Side-chain substitutions in a minibinder against a periplasmic heavy metal sensor

A tryptophan on a loop, beside helices bearing arginines and hydrophobic side chains, marked the binding site on the target, the periplasmic heavy metal sensor of Porphyromonas crevioricanis.

Target sequence: MRKILLPLYLGLQLLWLCCPDSLSAQETSRGRCPAGPWYKKACIEYETFVLKELQLTDDETRAFLPLMRVYDRRRVDCMRSALRLRREIETKVNPTDREIDDLLDQLYEAKLSSIEIQKEYYDKLKGVIPRQKILKLSRLSRKFVSTKLMSDDH

Starting minibinder, 84 residues: SLKEIAEKAQNGELDAKDALKEVIAVFRKNGDDLTLSDLITLEDIRVAMEDNADESDPEAQKAIATLSAIIYFLELMQFDSDKQ

Every structure and every shift in binding described here came from computation, not measurement. Each round made substitutions in the best binder so far, called the baseline.

Round 1. Arg28Glu, in binder helix 2, replaced an arginine hydrogen-bonded to the backbone of target Met150. The variant was predicted to associate about as readily as the starting design, which remained the baseline. Glutamate found no lasting partner, suggesting that the bond had contributed little.

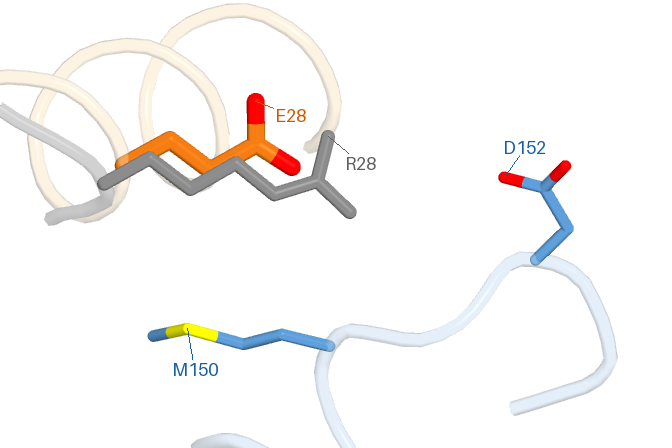
Arg28Glu near target Met150 and Asp152, with the old side chain gray, the new one orange and target residues blue. In every panel, a dashed line is a polar contact in that particular model; the description keeps to bonds found in a majority of the models.

Round 2. Phe73Gly removed a helix 4 ring that lay against target Ala42, Cys43, Tyr46, Phe144 and Leu149. It raised predicted affinity greatly and entered the baseline. Glycine only grazed the target, but the binder shifted, moving its Ile24 and Phe27 from target Met150 to Leu149. Despite its contacts, the ring had probably obstructed a better fit.

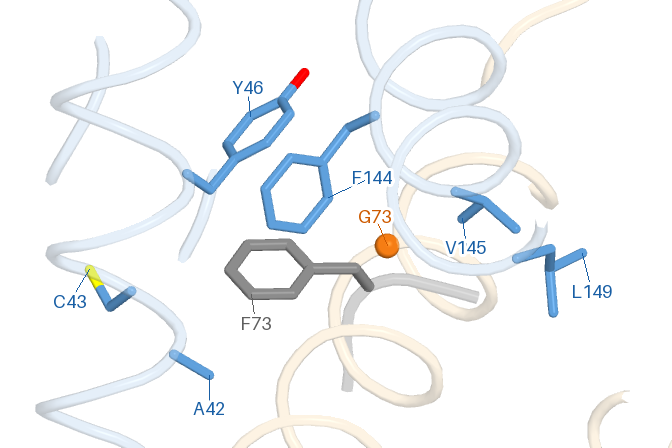
Phe73Gly among target Ala42, Cys43, Tyr46, Phe144 and Leu149.

Round 3. Asp32Glu and Asp80Thr altered loop residues salt-bridged to target Arg142 and Arg75, respectively; binder Asp80 also hydrogen-bonded to target Gln118, Tyr122 and Ser141. The variant was expected to bind much as before and was set aside. Glutamate kept its bridge and added a hydrogen bond to target Ser146, perhaps offsetting threonine's lack of stable contacts.

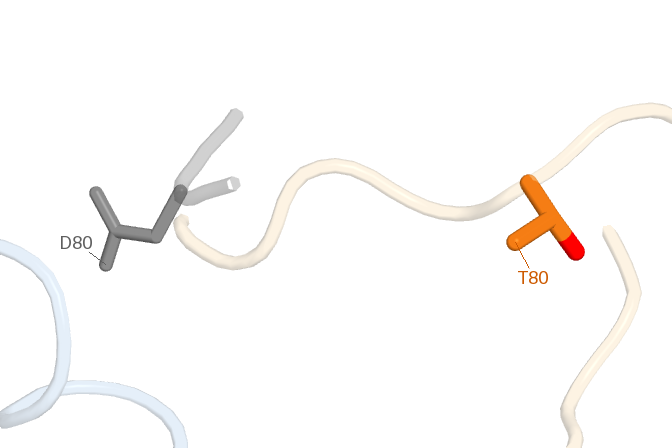
Asp80Thr, with the old binder overlaid on the new pose and no target residue close enough to draw.

Round 4. Gln84Asn shortened the binder's last residue, which had no persistent target contact. Modelled association was essentially unaltered, and the baseline stood. Asparagine merely brushed target Arg139, consistent with a peripheral position.

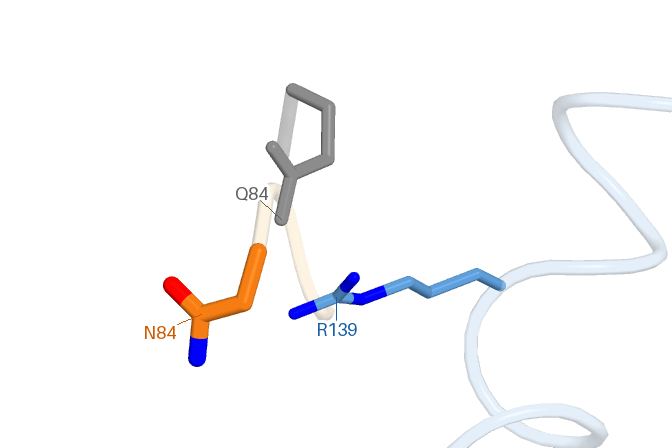
Gln84Asn near target Arg139, with the old binder overlaid on the new pose.

Round 5. Tyr72Leu and Gln78Met changed helix 4, where tyrosine touched target Tyr39, Ala42, Cys43, Tyr46 and Val76, and glutamine touched target Met79. The model suggested little effect on recognition, and neither was kept. Leucine retained only target Ala42 and Cys43, while methionine stayed on Met79. Rearranged contacts around target Trp38 may have compensated for the missing ring.

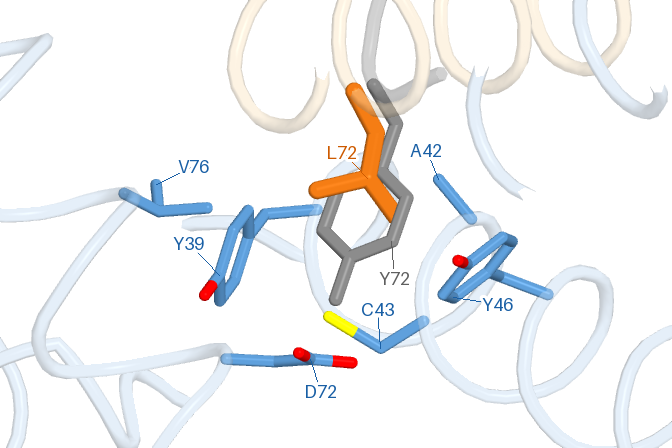
Tyr72Leu among target Tyr39, Ala42, Cys43, Tyr46 and Val76.

Round 6. Phe27Tyr modified a helix 2 ring resting on target Leu149, and Tyr72Trp enlarged the ring beside target Tyr39 and Tyr46. The pair seemed inconsequential for predicted binding and was dropped. Both rings preserved their contacts, and tryptophan also reached target Asp72, so extra bulk apparently fitted without helping.

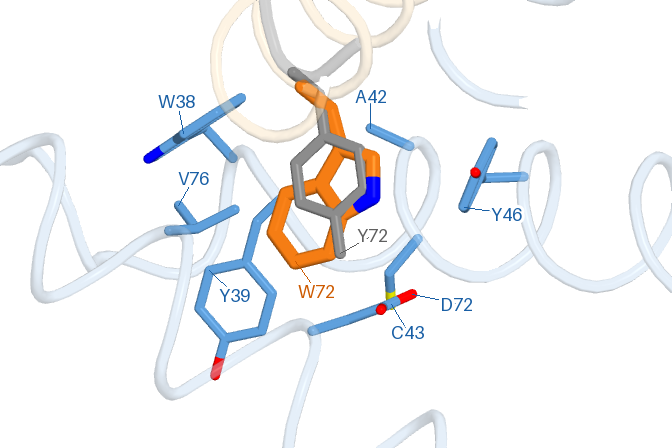
Tyr72Trp among target Trp38, Tyr39, Tyr46, Asp72 and Val76.

Round 7. Asp82Trp replaced a loop residue that skimmed target Ser138 and Arg142. In the model, this variant associated about as readily as the baseline, which stayed. Tryptophan settled against target Met79 and Lys111, but the binder shifted and lost packing through its Leu76, Gln78 and Phe79, possibly cancelling any gain.

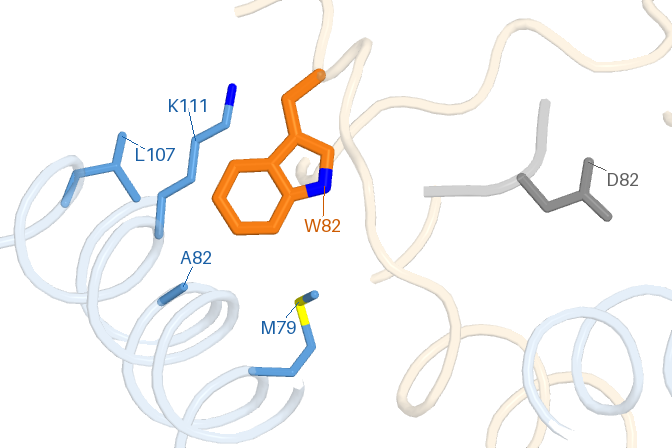
Asp82Trp near target Met79, Ala82, Leu107 and Lys111, with the old binder overlaid on the new pose.

Round 8. Phe79His exchanged a helix 4 ring nestled against target Arg75, Cys78, Met79 and Ser114. Computed affinity stayed near baseline, so phenylalanine remained. Histidine kept most of the packing and hydrogen-bonded to the target's Ser114 and Arg75 backbone, suggesting that polar bonds could stand in for some hydrophobic contact.

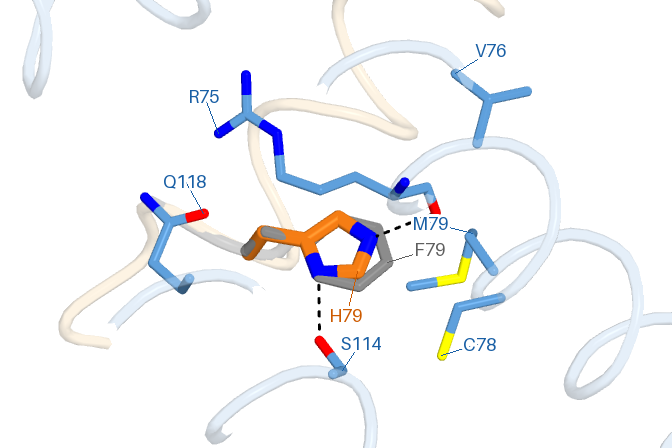
Phe79His among target Arg75, Cys78, Met79 and Ser114.

Round 9. Ile24Lys replaced a helix 2 contact with target Leu149, while Phe79Gln removed the ring beside target Cys78 and Met79. The variant was predicted to bind about as avidly as before and was not adopted. Lysine still touched target Leu149 and bonded to the Ser151 backbone; glutamine bonded to target Ser114 but packed less widely. The effects may have been small or opposed.

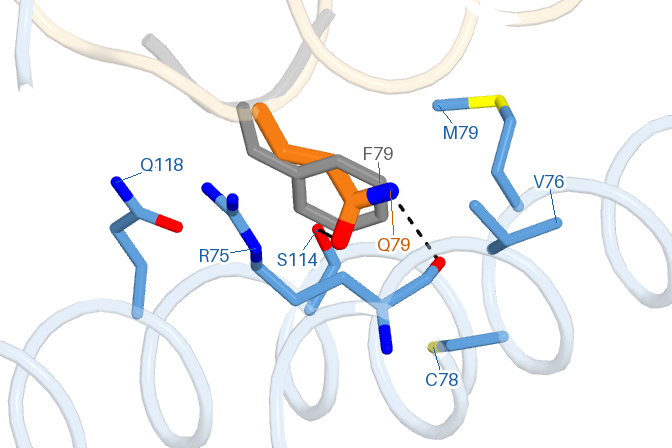
Phe79Gln among target Arg75, Cys78, Met79 and Ser114.

Round 10. Tyr72Val and Met77Ile changed helix 4, at the ring beside target Tyr46 and Val76 and a methionine against target Ser141, Arg142 and Val145. Together they weakened modelled association and were rejected. Isoleucine preserved its contacts, but valine lost target Tyr46 and Val76, and binder Asp44 lost its salt bridge to target Arg87. Reduced packing or the modest helix propensity of beta-branched residues could have been responsible.

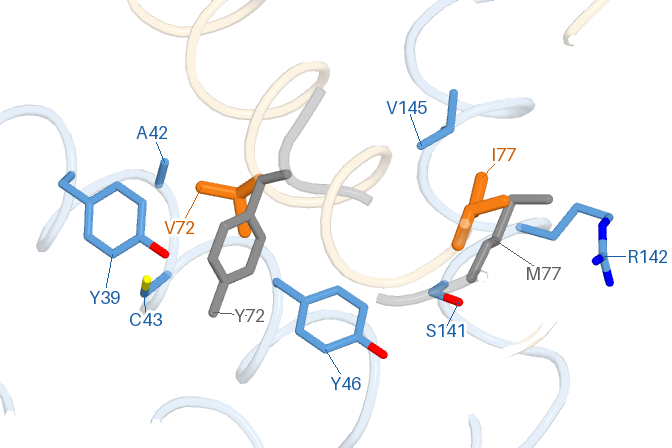
Tyr72Val and Met77Ile near target Tyr39, Tyr46, Ser141, Arg142 and Val145.

Round 11. Ile24Lys, at the contact with target Leu149, returned with Glu43Asp, which shortened a helix 3 residue salt-bridged to target Arg80. The model suggested enhanced recognition, and both joined the baseline. Aspartate kept the bridge, while lysine hydrogen-bonded to target Ser151 and paired with target Asp153. That charge pair, absent in round 9, plausibly helped, although neither substitution was tested alone.

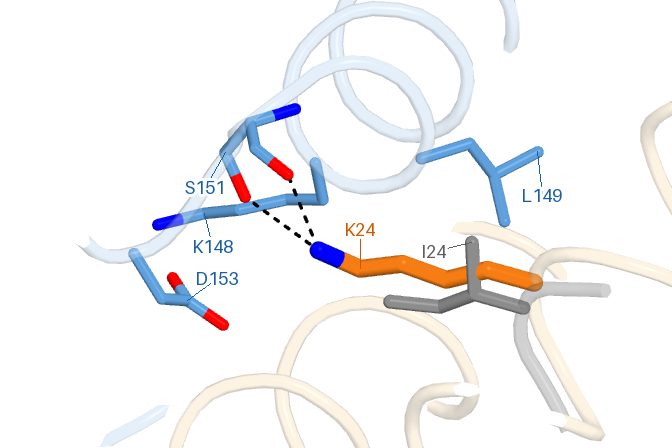
Ile24Lys near target Lys148, Leu149, Ser151 and Asp153.

Round 12. Lys24Trp replaced the partner of target Ser151 and Asp153, and Ala65Leu enlarged a helix 4 residue touching target Lys41. The pair appeared highly unfavorable to predicted binding and was discarded. Tryptophan lay against target Leu149 and Asp152, and leucine against target Lys41 and Glu45. Binder Arg28 also lost its bond to the target's Leu149 backbone. Added packing probably failed to repay the lost polar bonds.

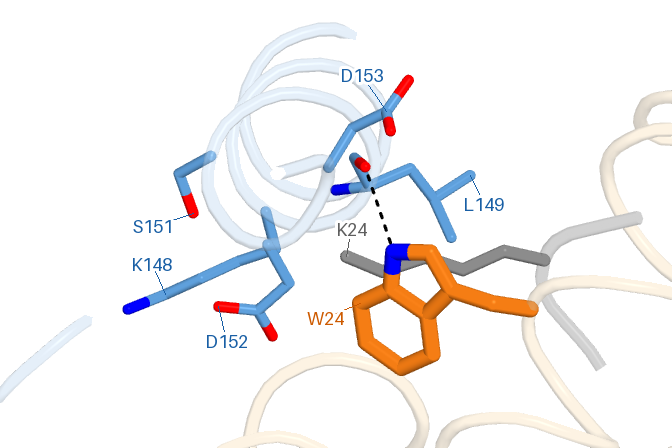
Lys24Trp near target Leu149, Ser151, Asp152 and Asp153.

Round 13. Asp54Ser removed a loop charge with no stable target partner. The variant was computed to associate about as readily as the baseline and was not retained. Serine was equally unengaged, as might be expected away from the interface.

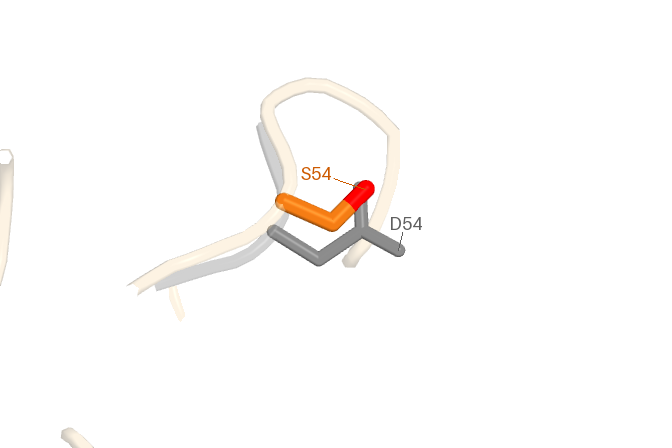
Asp54Ser, with no target residue close enough to draw.

Round 14. Lys24Asn changed the lysine bonded to target Ser151 and Asp153, while Leu76Ser shrank a helix 4 residue against target Tyr46, Arg75 and Val76. They lowered predicted affinity sharply, and the baseline held. Asparagine hydrogen-bonded to target Asp152, and serine scarcely reached target Ser141. Losing the salt bridge, the hydrophobic packing or both likely explained the decline.

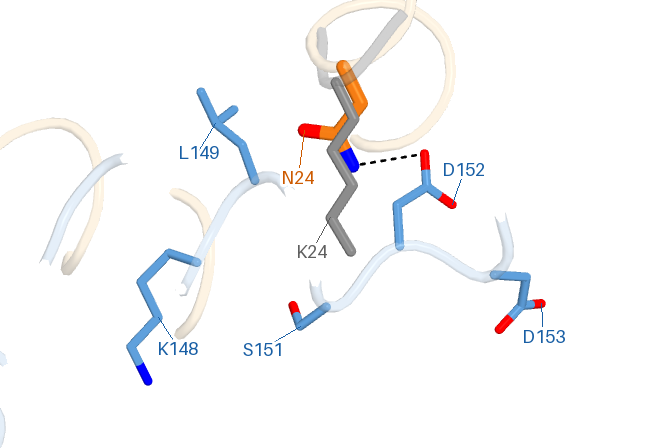
Lys24Asn near target Leu149, Ser151, Asp152 and Asp153.

Round 15. Gly31Leu added a side chain at a loop position without lasting contacts, and Asp43His replaced the acid paired with target Arg80. The variant was expected to bind more avidly and became the baseline. Leucine covered target Val145 and Leu149, while histidine leaned on target Trp38 and hydrogen-bonded to Arg80. Either could have helped by burying more hydrophobic surface.

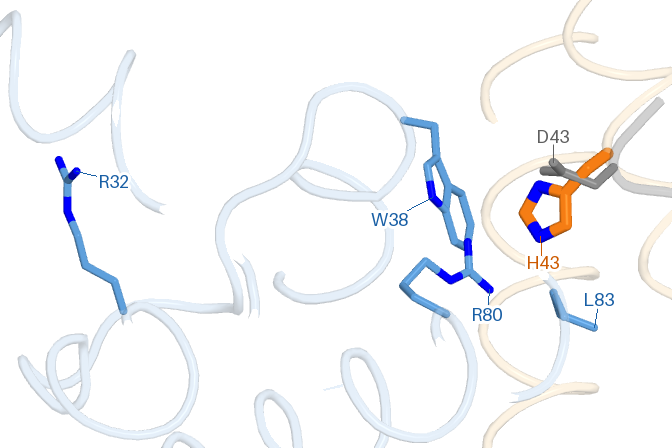
Asp43His among target Arg32, Trp38, Arg80 and Leu83.

Round 16. Thr66Gly removed a helix 4 side chain that had no regular contact with the target. Computed association hardly changed, and threonine stayed. Glycine made no stable contact either, so unlike in round 2, there was presumably no obstruction to relieve.

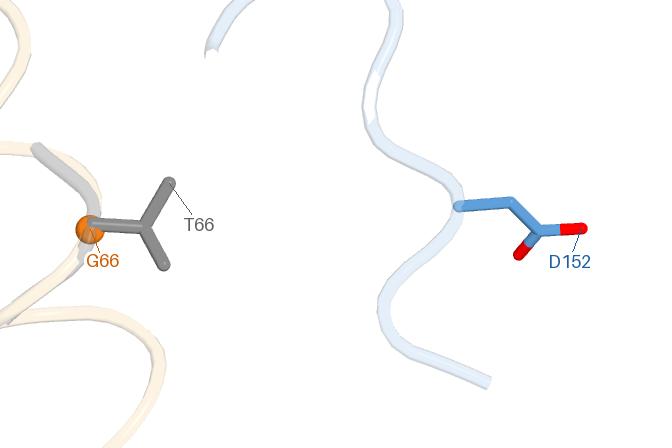
Thr66Gly near target Asp152.

Round 17. Phe79Gln, now alone, replaced the ring touching target Arg75, Cys78, Met79, Ser114 and Gln118. The model indicated similar recognition, leaving the baseline in place. Glutamine lay against target Arg75 and Met79 and formed hydrogen bonds with Arg75, Ser114 and Gln118, again suggesting an even trade between packing and polar bonds.

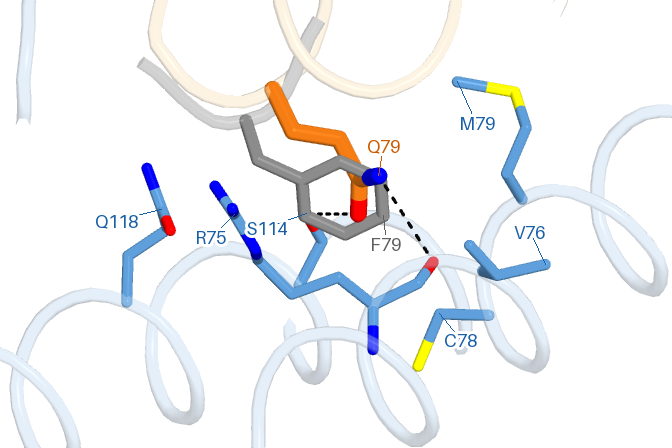
Phe79Gln among target Arg75, Met79, Ser114 and Gln118.

Round 18. Asp44Glu lengthened the helix 3 partner of target Arg87, and Glu75Leu replaced a helix 4 acid that paired with target Arg80 and touched Trp38 and Met79. The combination seemed unfavorable to modelled binding and was dropped. The new glutamate had no lasting partner, and leucine kept only target Met79. The lost salt bridges were the likely cost, though their shares could not be separated.

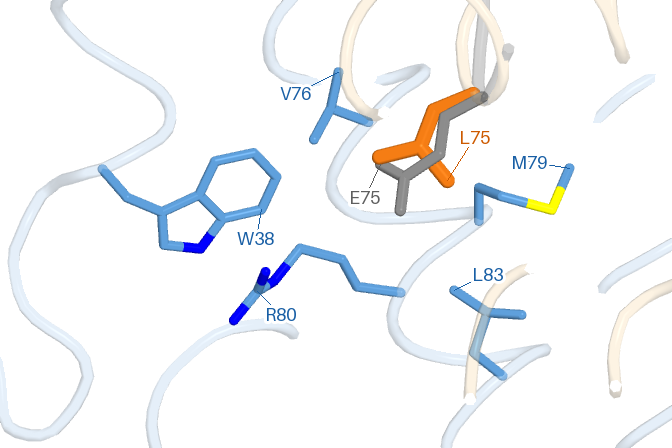
Glu75Leu among target Trp38, Met79 and Arg80.

Round 19. Ile71Met changed a helix 4 contact with target Trp38, and Asp80Thr replaced the loop acid bonded to target Gln118, Tyr122 and Ser141. The variant was predicted to associate less readily and was rejected. Neither new residue held a contact, and binder His43, Arg46 and Tyr72 also parted from target Trp38. Since Asp80Thr had been tolerated in round 3, the losses around Trp38 may have mattered more, unless Asp32Glu had masked a cost there.

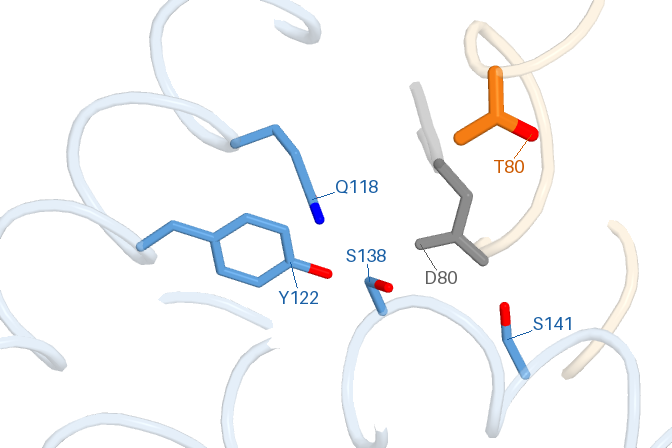
Asp80Thr near target Gln118, Tyr122, Ser138 and Ser141.

The best design was that of round 15, which differed from the start by Ile24Lys, Gly31Leu, Glu43His and Phe73Gly. Its interface was modelled with confidence, and its predicted binding was far better than the starting design's.

Final sequence: SLKEIAEKAQNGELDAKDALKEVKAVFRKNLDDLTLSDLITLHDIRVAMEDNADESDPEAQKAIATLSAIIYGLELMQFDSDKQ

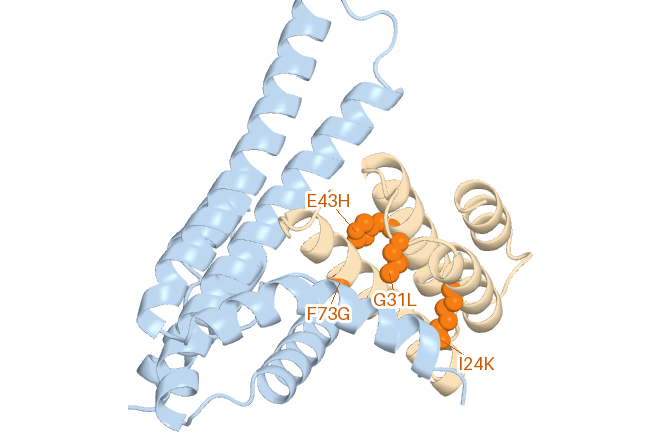
The final complex, with the target pale blue, the binder pale orange and side chains that differ from the start as orange spheres.

The predictions favored an interface centered on binder helix 4, with glycine rather than phenylalanine at position 73, the only gain traced to a single substitution. Around it, binder Tyr72, Leu76 and Met77 supplied packing against target Tyr46, Val145 and their neighbors. Binder position 72 also accommodated leucine or tryptophan in paired substitutions, and position 79 accepted phenylalanine, histidine or glutamine.

On the flanks, the favored binder offered lysine at 24 to target Asp153, leucine at 31 to target Val145 and Leu149, and histidine at 43 to target Trp38 and Arg80. Its acids at 32, 44 and 75 met target Arg142, Arg87 and Arg80, respectively, while its Asp80 supplied hydrogen bonds. With the caution that every setback involved paired substitutions, the predictions argued against giving up the salt bridges at binder positions 24, 44 and 75, shrinking position 76 to serine, placing beta-branched residues at both 72 and 77, or loosening the packing around target Trp38.